# Designing a minibinder against a Rieske domain

Our target was a Rieske domain-containing protein from Nitrospirota.

Target sequence: MPFVPVAKVSDIPPGSALLVEMKERDIALYYLDGQVYATTDLCPHQGASLSGGTLNGEKIVCPWHQWCFNVKDGSSPMNPRLKIKTYEVKEEGDQVFVMVPDSE

Starting binder: QPLYEAAAREMERIARKYPSIVVKNAAQRLARKVRRFEVESLEEIRRIIRSGRREYSELAELTDVPGDEHDELFDELEEYFENQ

Modelled complex:
Amino acid sequence: MPFVPVAKVSDIPPGSALLVEMKERDIALYYLDGQVYATTDLCPHQGASLSGGTLNGEKIVCPWHQWCFNVKDGSSPMNPRLKIKTYEVKEEGDQVFVMVPDSE
Amino acid sequence: QPLYEAAAREMERIARKYPSIVVKNAAQRLARKVRRFEVESLEEIRRIIRSGRREYSELAELTDVPGDEHDELFDELEEYFENQ
Repeated sequence: MPFVPVAKVSDIPPGSALLVEMKERDIALYYLDGQVYATTDLCPHQGASLSGGTLNGEKIVCPWHQWCFNVKDGSSPMNPRLKIKTYEVKEEGDQVFVMVPDSE
Repeated sequence: QPLYEAAAREMERIARKYPSIVVKNAAQRLARKVRRFEVESLEEIRRIIRSGRREYSELAELTDVPGDEHDELFDELEEYFENQ
């Protein structure tokens, strides 16, 4: 599974997220404390766009119904059984890479 | 009309039958994706639909929210594009 170049660090809005559309899935990128993190863009609640939400500390807050997820590990403080998918990230200078499993 | 525009319009048309915001969001993501990548092969359109279905199936497994309508959307999309 290769790292795929997806964005520039400088394009990631502070306090929010950047949507990355790929053929196989949609990913949200977050800049937090000098590092980039990646999760699915699909909020488990009705598939709302997490990248349209607000990053509050380590948590992305879904814009529709305010479900919260930790961007580092995908966990939800509101529901310990609920964990969204995260992706491994590599940064080389301003270039962000994400490791996405080949799904097919 | 390019294939990706025709495909995107069909995805949007099929989705209009469903009142659910989940279904409309799923179809909009698919339509935007085939347009963004300017997809020119039916096989690749089918792969994108199957990948979207897999994403939403993973989502449904995580929550108690019923996924019946988006399963119906993906059944219809897969059937339509298999018959092209």

Every structure and every change in binding described here was predicted by computation, and none was measured.

## Trial 1

Let's begin with V22I and R54I. The binder's V22 rested against target Q46, while R54 hydrogen-bonded to the target's S103 backbone, close to the like charge of target R25.

With these mutations, predicted binding suffered badly, and the starting binder remained the parent sequence. No reliable bound arrangement emerged, so we had no contacts to explain the loss.

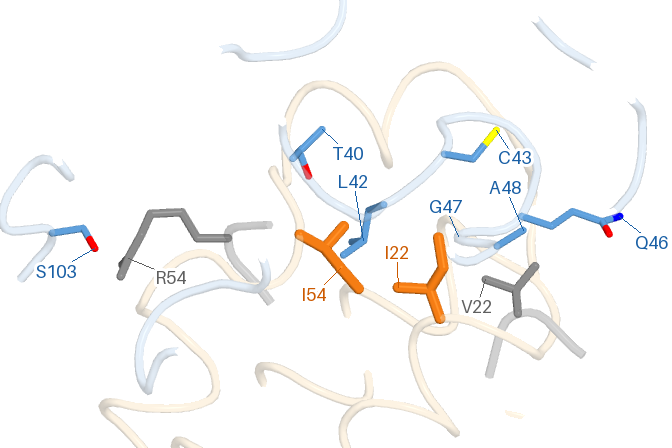
R54I and V22I overlaid on the parent's pose near target Q46 and S103, with old side chains gray, new ones orange and target residues blue. Here and below, any dashes link polar atoms that lie close in one sampled model; some don't hold up in repeat predictions, and the text doesn't count them.

## Trial 2

Next came F37M, S51V, E55L and Y56V. Binder F37 covered target E21, M22 and K23, and S51 met target E24. Binder E55 and Y56 shared target L42, with E55 also reaching the target's R25 and D26 backbone.

Computed against the parent sequence, the outcome was strongly negative for binding. M37 kept only target K23, L55 lost the backbone hydrogen bond, and V56 made no lasting contact. Thinner packing across both binder helices probably contributed.

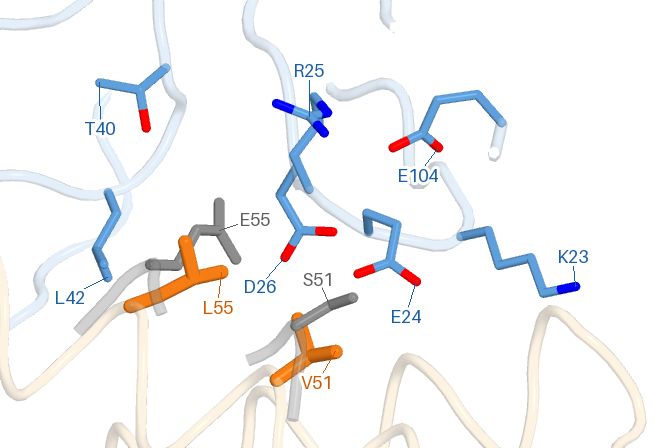
E55L and S51V beside target E24, R25, D26 and L42.

## Trial 3

Now consider R29M, K33L, F37Q and S51P. Binder R29 formed salt bridges with target D26 and D41, and K33 also paired with D26. F37 and S51 lay along the target's E21 to E24 stretch.

When these were applied, the modelled hold on the target weakened sharply, leaving no dependable placement. Removing both partners of D26 could explain that, but so could putting proline into a helix.

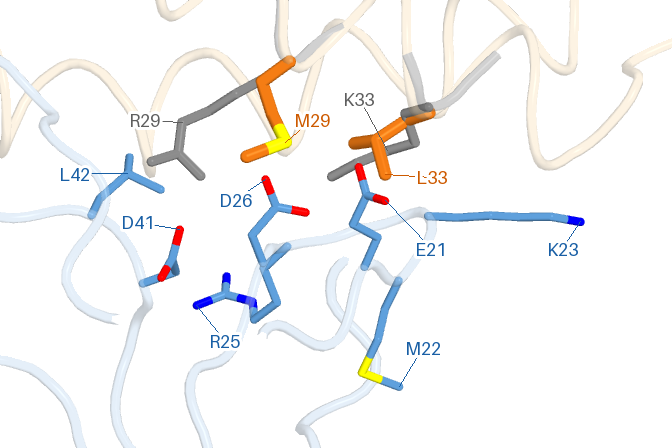
R29M and K33L overlaid on the parent's pose near target D26 and D41.

## Trial 4

R32V and E55D changed the binder's salt bridge partner for target E21 and shortened the glutamate that reached the target's D26 backbone.

Carrying both, the binder was expected to attach less firmly. V32 only grazed target E21, and D55 only grazed target E24, R25 and L42. D55 kept its charge, so reach may have mattered there.

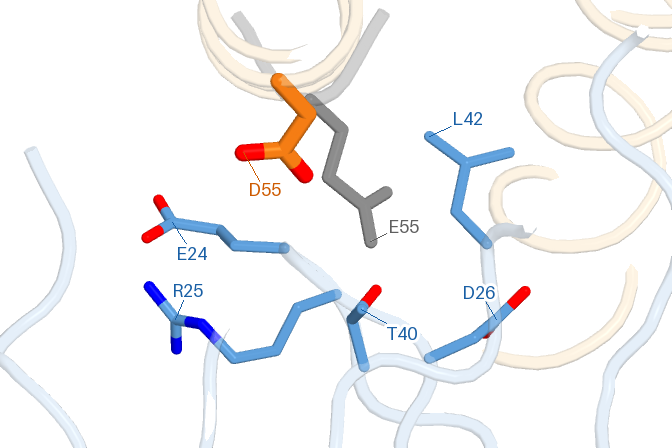
E55D beside target R25, D26 and L42.

## Trial 5

I21P and N25S both fell in the binder's second helix, where I21 leaned on target W64 and N25 brushed target Q46 and G47.

For this pair, predicted binding improved, and the variant became the parent sequence. P21 sat against both Q46 and W64, while S25 hydrogen-bonded to the G47 backbone. Compact side chains may have let the helix settle closer to this loop.

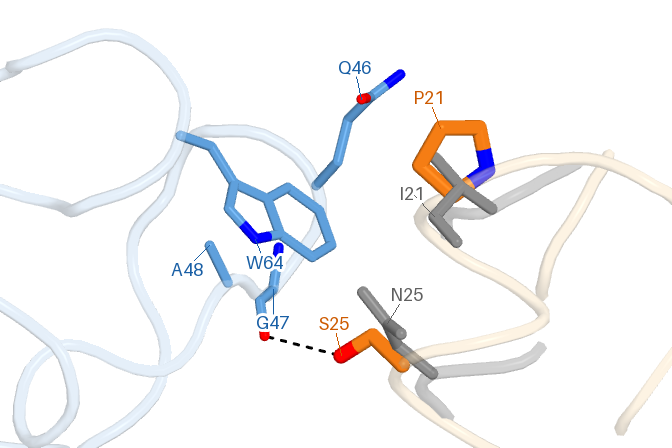
N25S and I21P with target Q46, G47 and W64.

## Trial 6

In the binder's third helix came G52I and T63I. G52 had no stable contact, and T63 touched target P44.

Set against the parent sequence, the computed outcome was positive, and both mutations were carried forward. I63 reached target W67 as well as P44, while I52 skimmed target E24 and R25. Isoleucine plausibly suited those two nonpolar rings, and replacing glycine may also have steadied the helix.

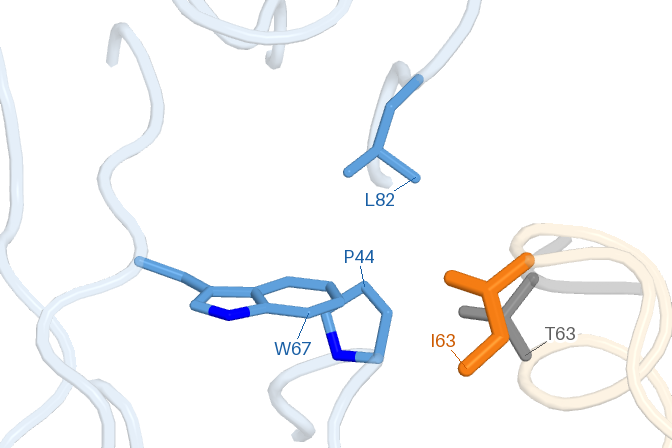
T63I with target P44, W67 and L82.

## Trial 7

This trial combined I49V, S51A, Y56F and L59A. Binder I49 made no regular contact, S51 met target E24, Y56 lay on target L42 and G47, and L59 spanned target L42, C43 and P44.

With these applied, the predicted grip strengthened, giving us a new parent sequence. A51, F56 and A59 retained target E24, L42 and P44, respectively. Binder I52 now rested on E24, and I63 added target H45. Trimming side chains perhaps allowed a closer fit, though no single mutation could take the credit.

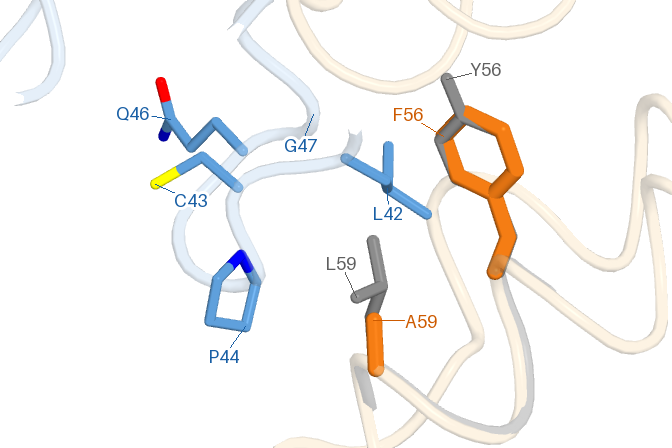
L59A and Y56F beside target L42, C43 and P44.

## Trial 8

Then came P21M, V22F, R32Y and A59Q. Binder P21 touched target Q46 and W64, V22 touched Q46, R32 paired with target E21, and A59 met target P44.

Carrying these, the binder was predicted to attach much less firmly. F22 added target G47 and Q59 added target L42, but Y32 lost the salt bridge, and binder E55 lost its pairing with target K85. The added bulk may have pushed the helices out of position.

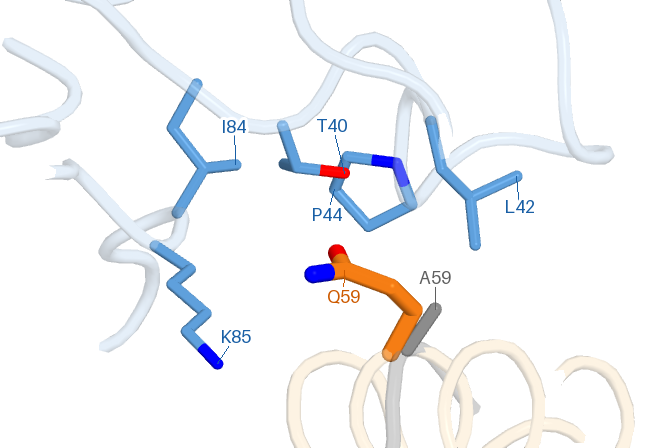
A59Q among target L42, P44 and K85.

## Trial 9

What about R29Q and F56E? Binder R29 bridged target D26 and D41 and hydrogen-bonded to the target's G47 and A48 backbone. Like F56, it also lay against target L42.

Here, computed binding suffered heavily. Q29 managed only a hydrogen bond to D26, and E56 put a charge against nonpolar L42. A shorter, neutral amide probably could not replace arginine's network, and burying an acid may have added to the cost.

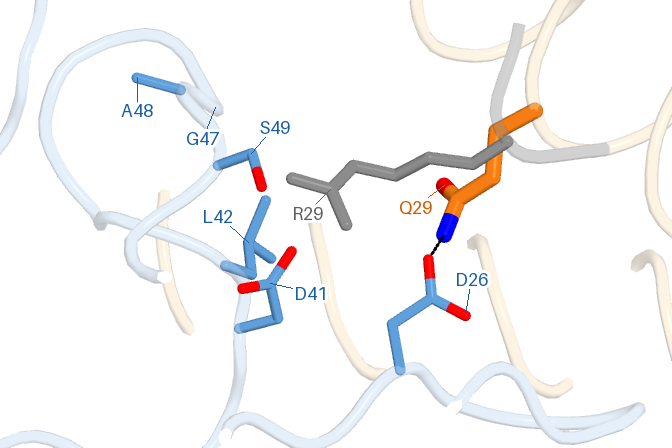
R29Q with target D26, D41, G47 and A48.

## Trial 10

E55R and E58R reversed two binder charges, both paired with target K85.

Compared with the parent sequence, the predicted outcome was strongly negative. R55 found the target's E24 backbone but sat beside positively charged target R25, and R58 held nothing consistently. Trading attraction for repulsion was the likely cause.

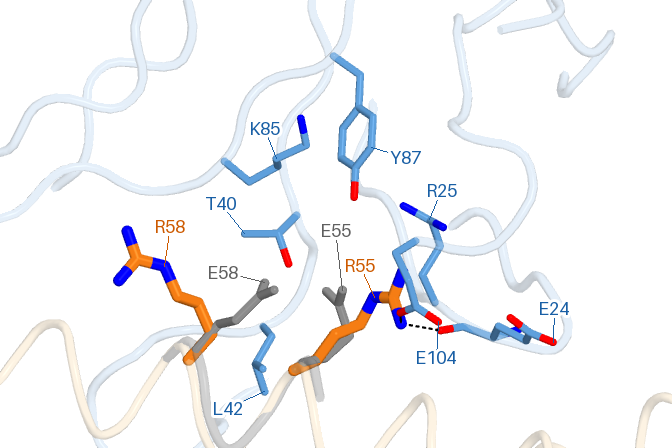
E55R and E58R near target E24, R25 and K85.

## Trial 11

Next were E44D, R54E, E58R and A59H. Binder E44 paired with target K23, E58 paired with target K85, and A59 touched target P44. R54 by now had no regular partner.

When these went in, modelled binding weakened. H59 gained target L82, I84 and the K83 backbone, but D44 scarcely reached K23, and R58 faced the like charge of K85. The lost salt bridges apparently outweighed the new packing.

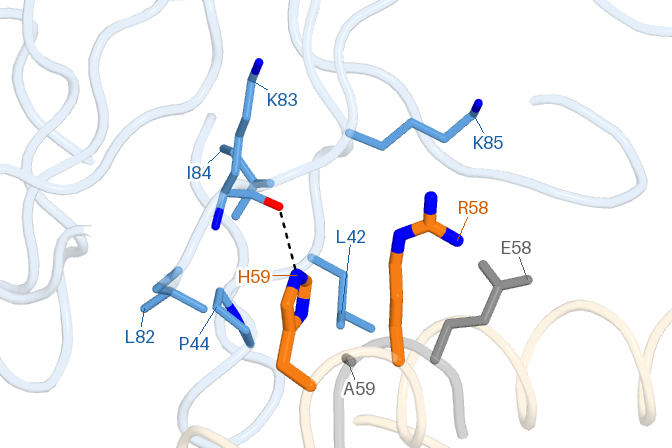
A59H and E58R with target P44, L82, I84 and K85.

## Trial 12

Take R36S, R47T, A51L and E55R. In that order, the original binder residues contacted target E21, E104, E24 and K85.

With this set, the binder was expected to hold less firmly. S36 hydrogen-bonded to E21 in place of a salt bridge, L51 added E104, and R55 again approached target R25. Both salt bridges to K85 disappeared, which suggested another charge mismatch.

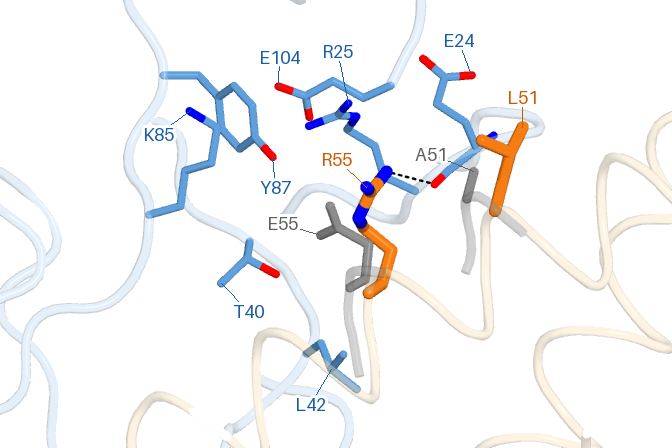
E55R and A51L near target E24, R25, K85 and E104.

## Trial 13

R29Y and E55Q neutralized the binder's arginine between target D26 and D41, along with a glutamate paired with target K85.

On this combination, predicted binding fell steeply. Y29 contacted only D26, and Q55 turned to the target's E24 backbone. Their hydrogen bonds seemed poor substitutes for complementary charges.

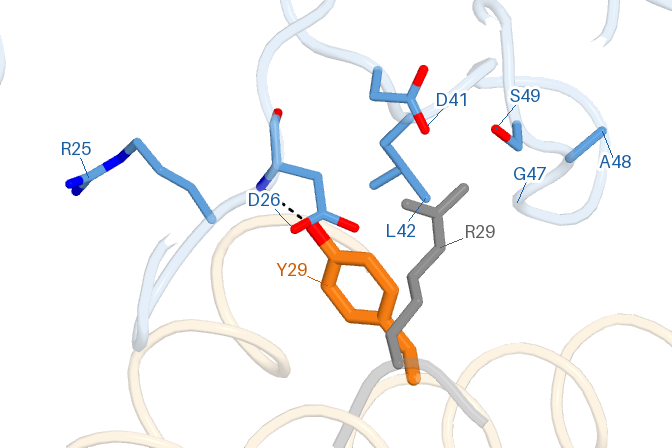
R29Y with target D26, D41 and L42.

## Trial 14

This trial brought F37I, I48Q, A51H and A59F. Binder F37 covered target E21 through K23, while the other three touched target K23, E24 and P44, respectively.

Computed against the parent sequence, the result was far poorer binding. Q48 hydrogen-bonded to the K23 backbone and F59 added target L42, but I37 lost steady contact altogether. Isoleucine probably lacked the ring's reach, though the larger residues at 51 and 59 could also have interfered.

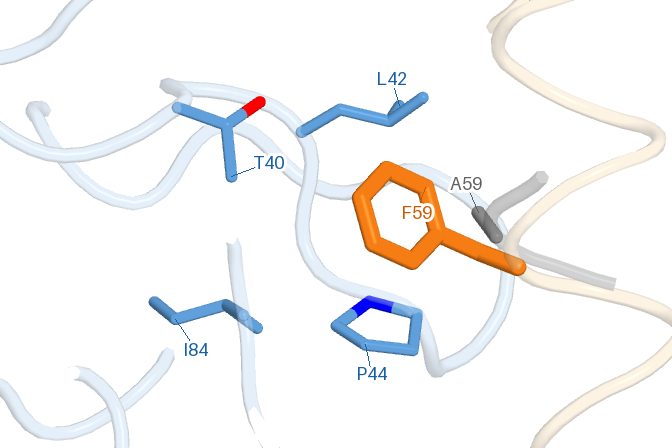
A59F beside target L42, P44 and I84.

## Trial 15

Now to K33Q and F56W. Binder K33 paired with target D26 and hydrogen-bonded to the target's M22 and R25 backbone, while F56 rested on target L42.

Once both were applied, the predicted attachment weakened greatly. Q33 hydrogen-bonded to M22 and D26 but offered no charge. W56 spread onto target Q46 and G47, while binder P21 came away from target Q46 and W64. The lost salt bridge, crowding by tryptophan, or both may have been responsible.

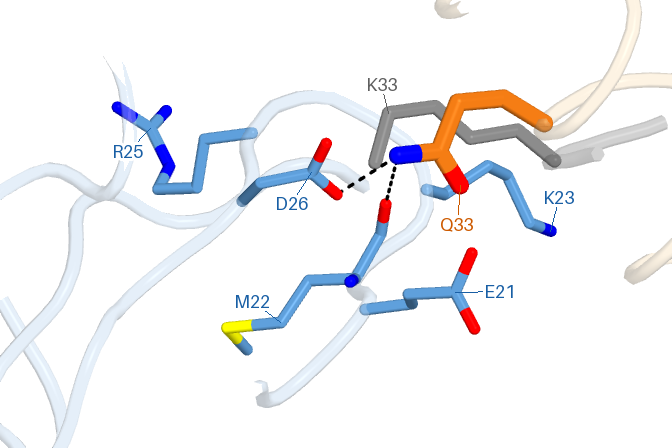
K33Q with target M22, R25 and D26.

## Trial 16

F37M and I52Y replaced the binder's ring over target E21 through K23 and its isoleucine against target E24.

Carrying these, the binder was predicted to attach far less firmly. Y52 hydrogen-bonded to target D26, but M37 missed E21, and binder P21 and I63 lost target W64 and L82, respectively. Such scattered losses suggested that the whole binder had shifted.

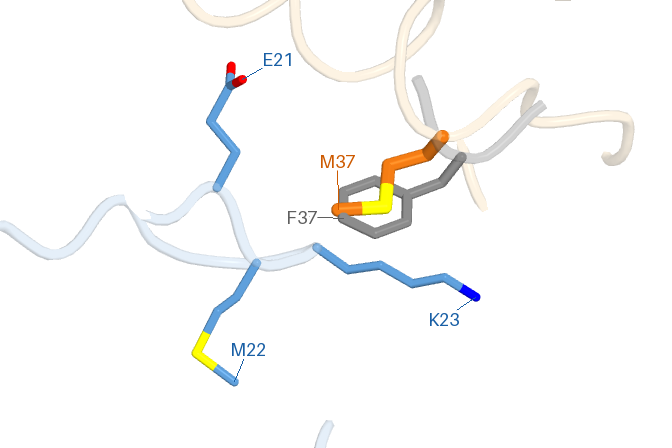
F37M beside target E21, M22 and K23.

## What this target wants from a binder

The best design came from trial 7, with predicted binding far better than at the start. It carried I21P, N25S, I49V, S51A, G52I, Y56F, L59A and T63I.

Final binder: QPLYEAAAREMERIARKYPSPVVKSAAQRLARKVRRFEVESLEEIRRIVRAIRREFSEAAELIDVPGDEHDELFDELEEYFENQ

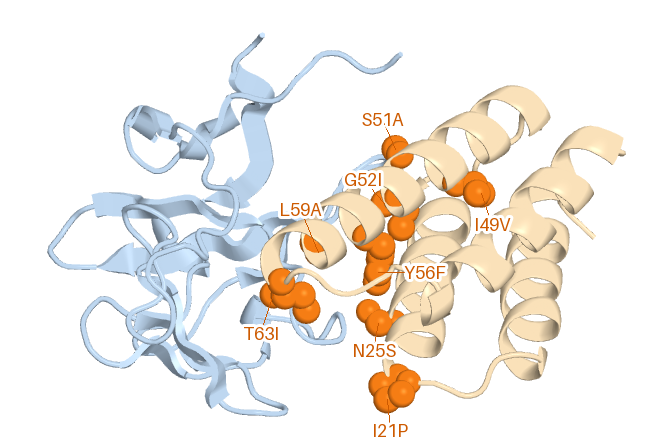
The final complex, with the target pale blue, the binder pale orange and side chains changed from the start as orange spheres.

Because mutations always came in groups, the lessons for individual positions are inferences. First, the predictions favored long, complementary charged side chains. Binder R29 served target D26 and D41, with K33 also on D26. Binder R32 and R36 met target E21, E44 met target K23, and E55 and E58 met target K85.

Second, they favored closely fitted packing. That meant binder phenylalanines at 37, over target E21 through K23, and at 56, on target L42. It also meant isoleucines at 52, by target E24, and at 63, against target P44, H45, W67 and L82. Compact residues suited the other close approaches: binder P21 and S25 at the target's Q46 and G47 loop, A51 at target E24, and A59 at target P44.

The predictions disfavored variants that neutralized, shortened or reversed those charges, removed the rings at 37 or 56, or enlarged the small residues at 21, 51 and 59. A larger side chain often gained contacts of its own while the binder lost others elsewhere.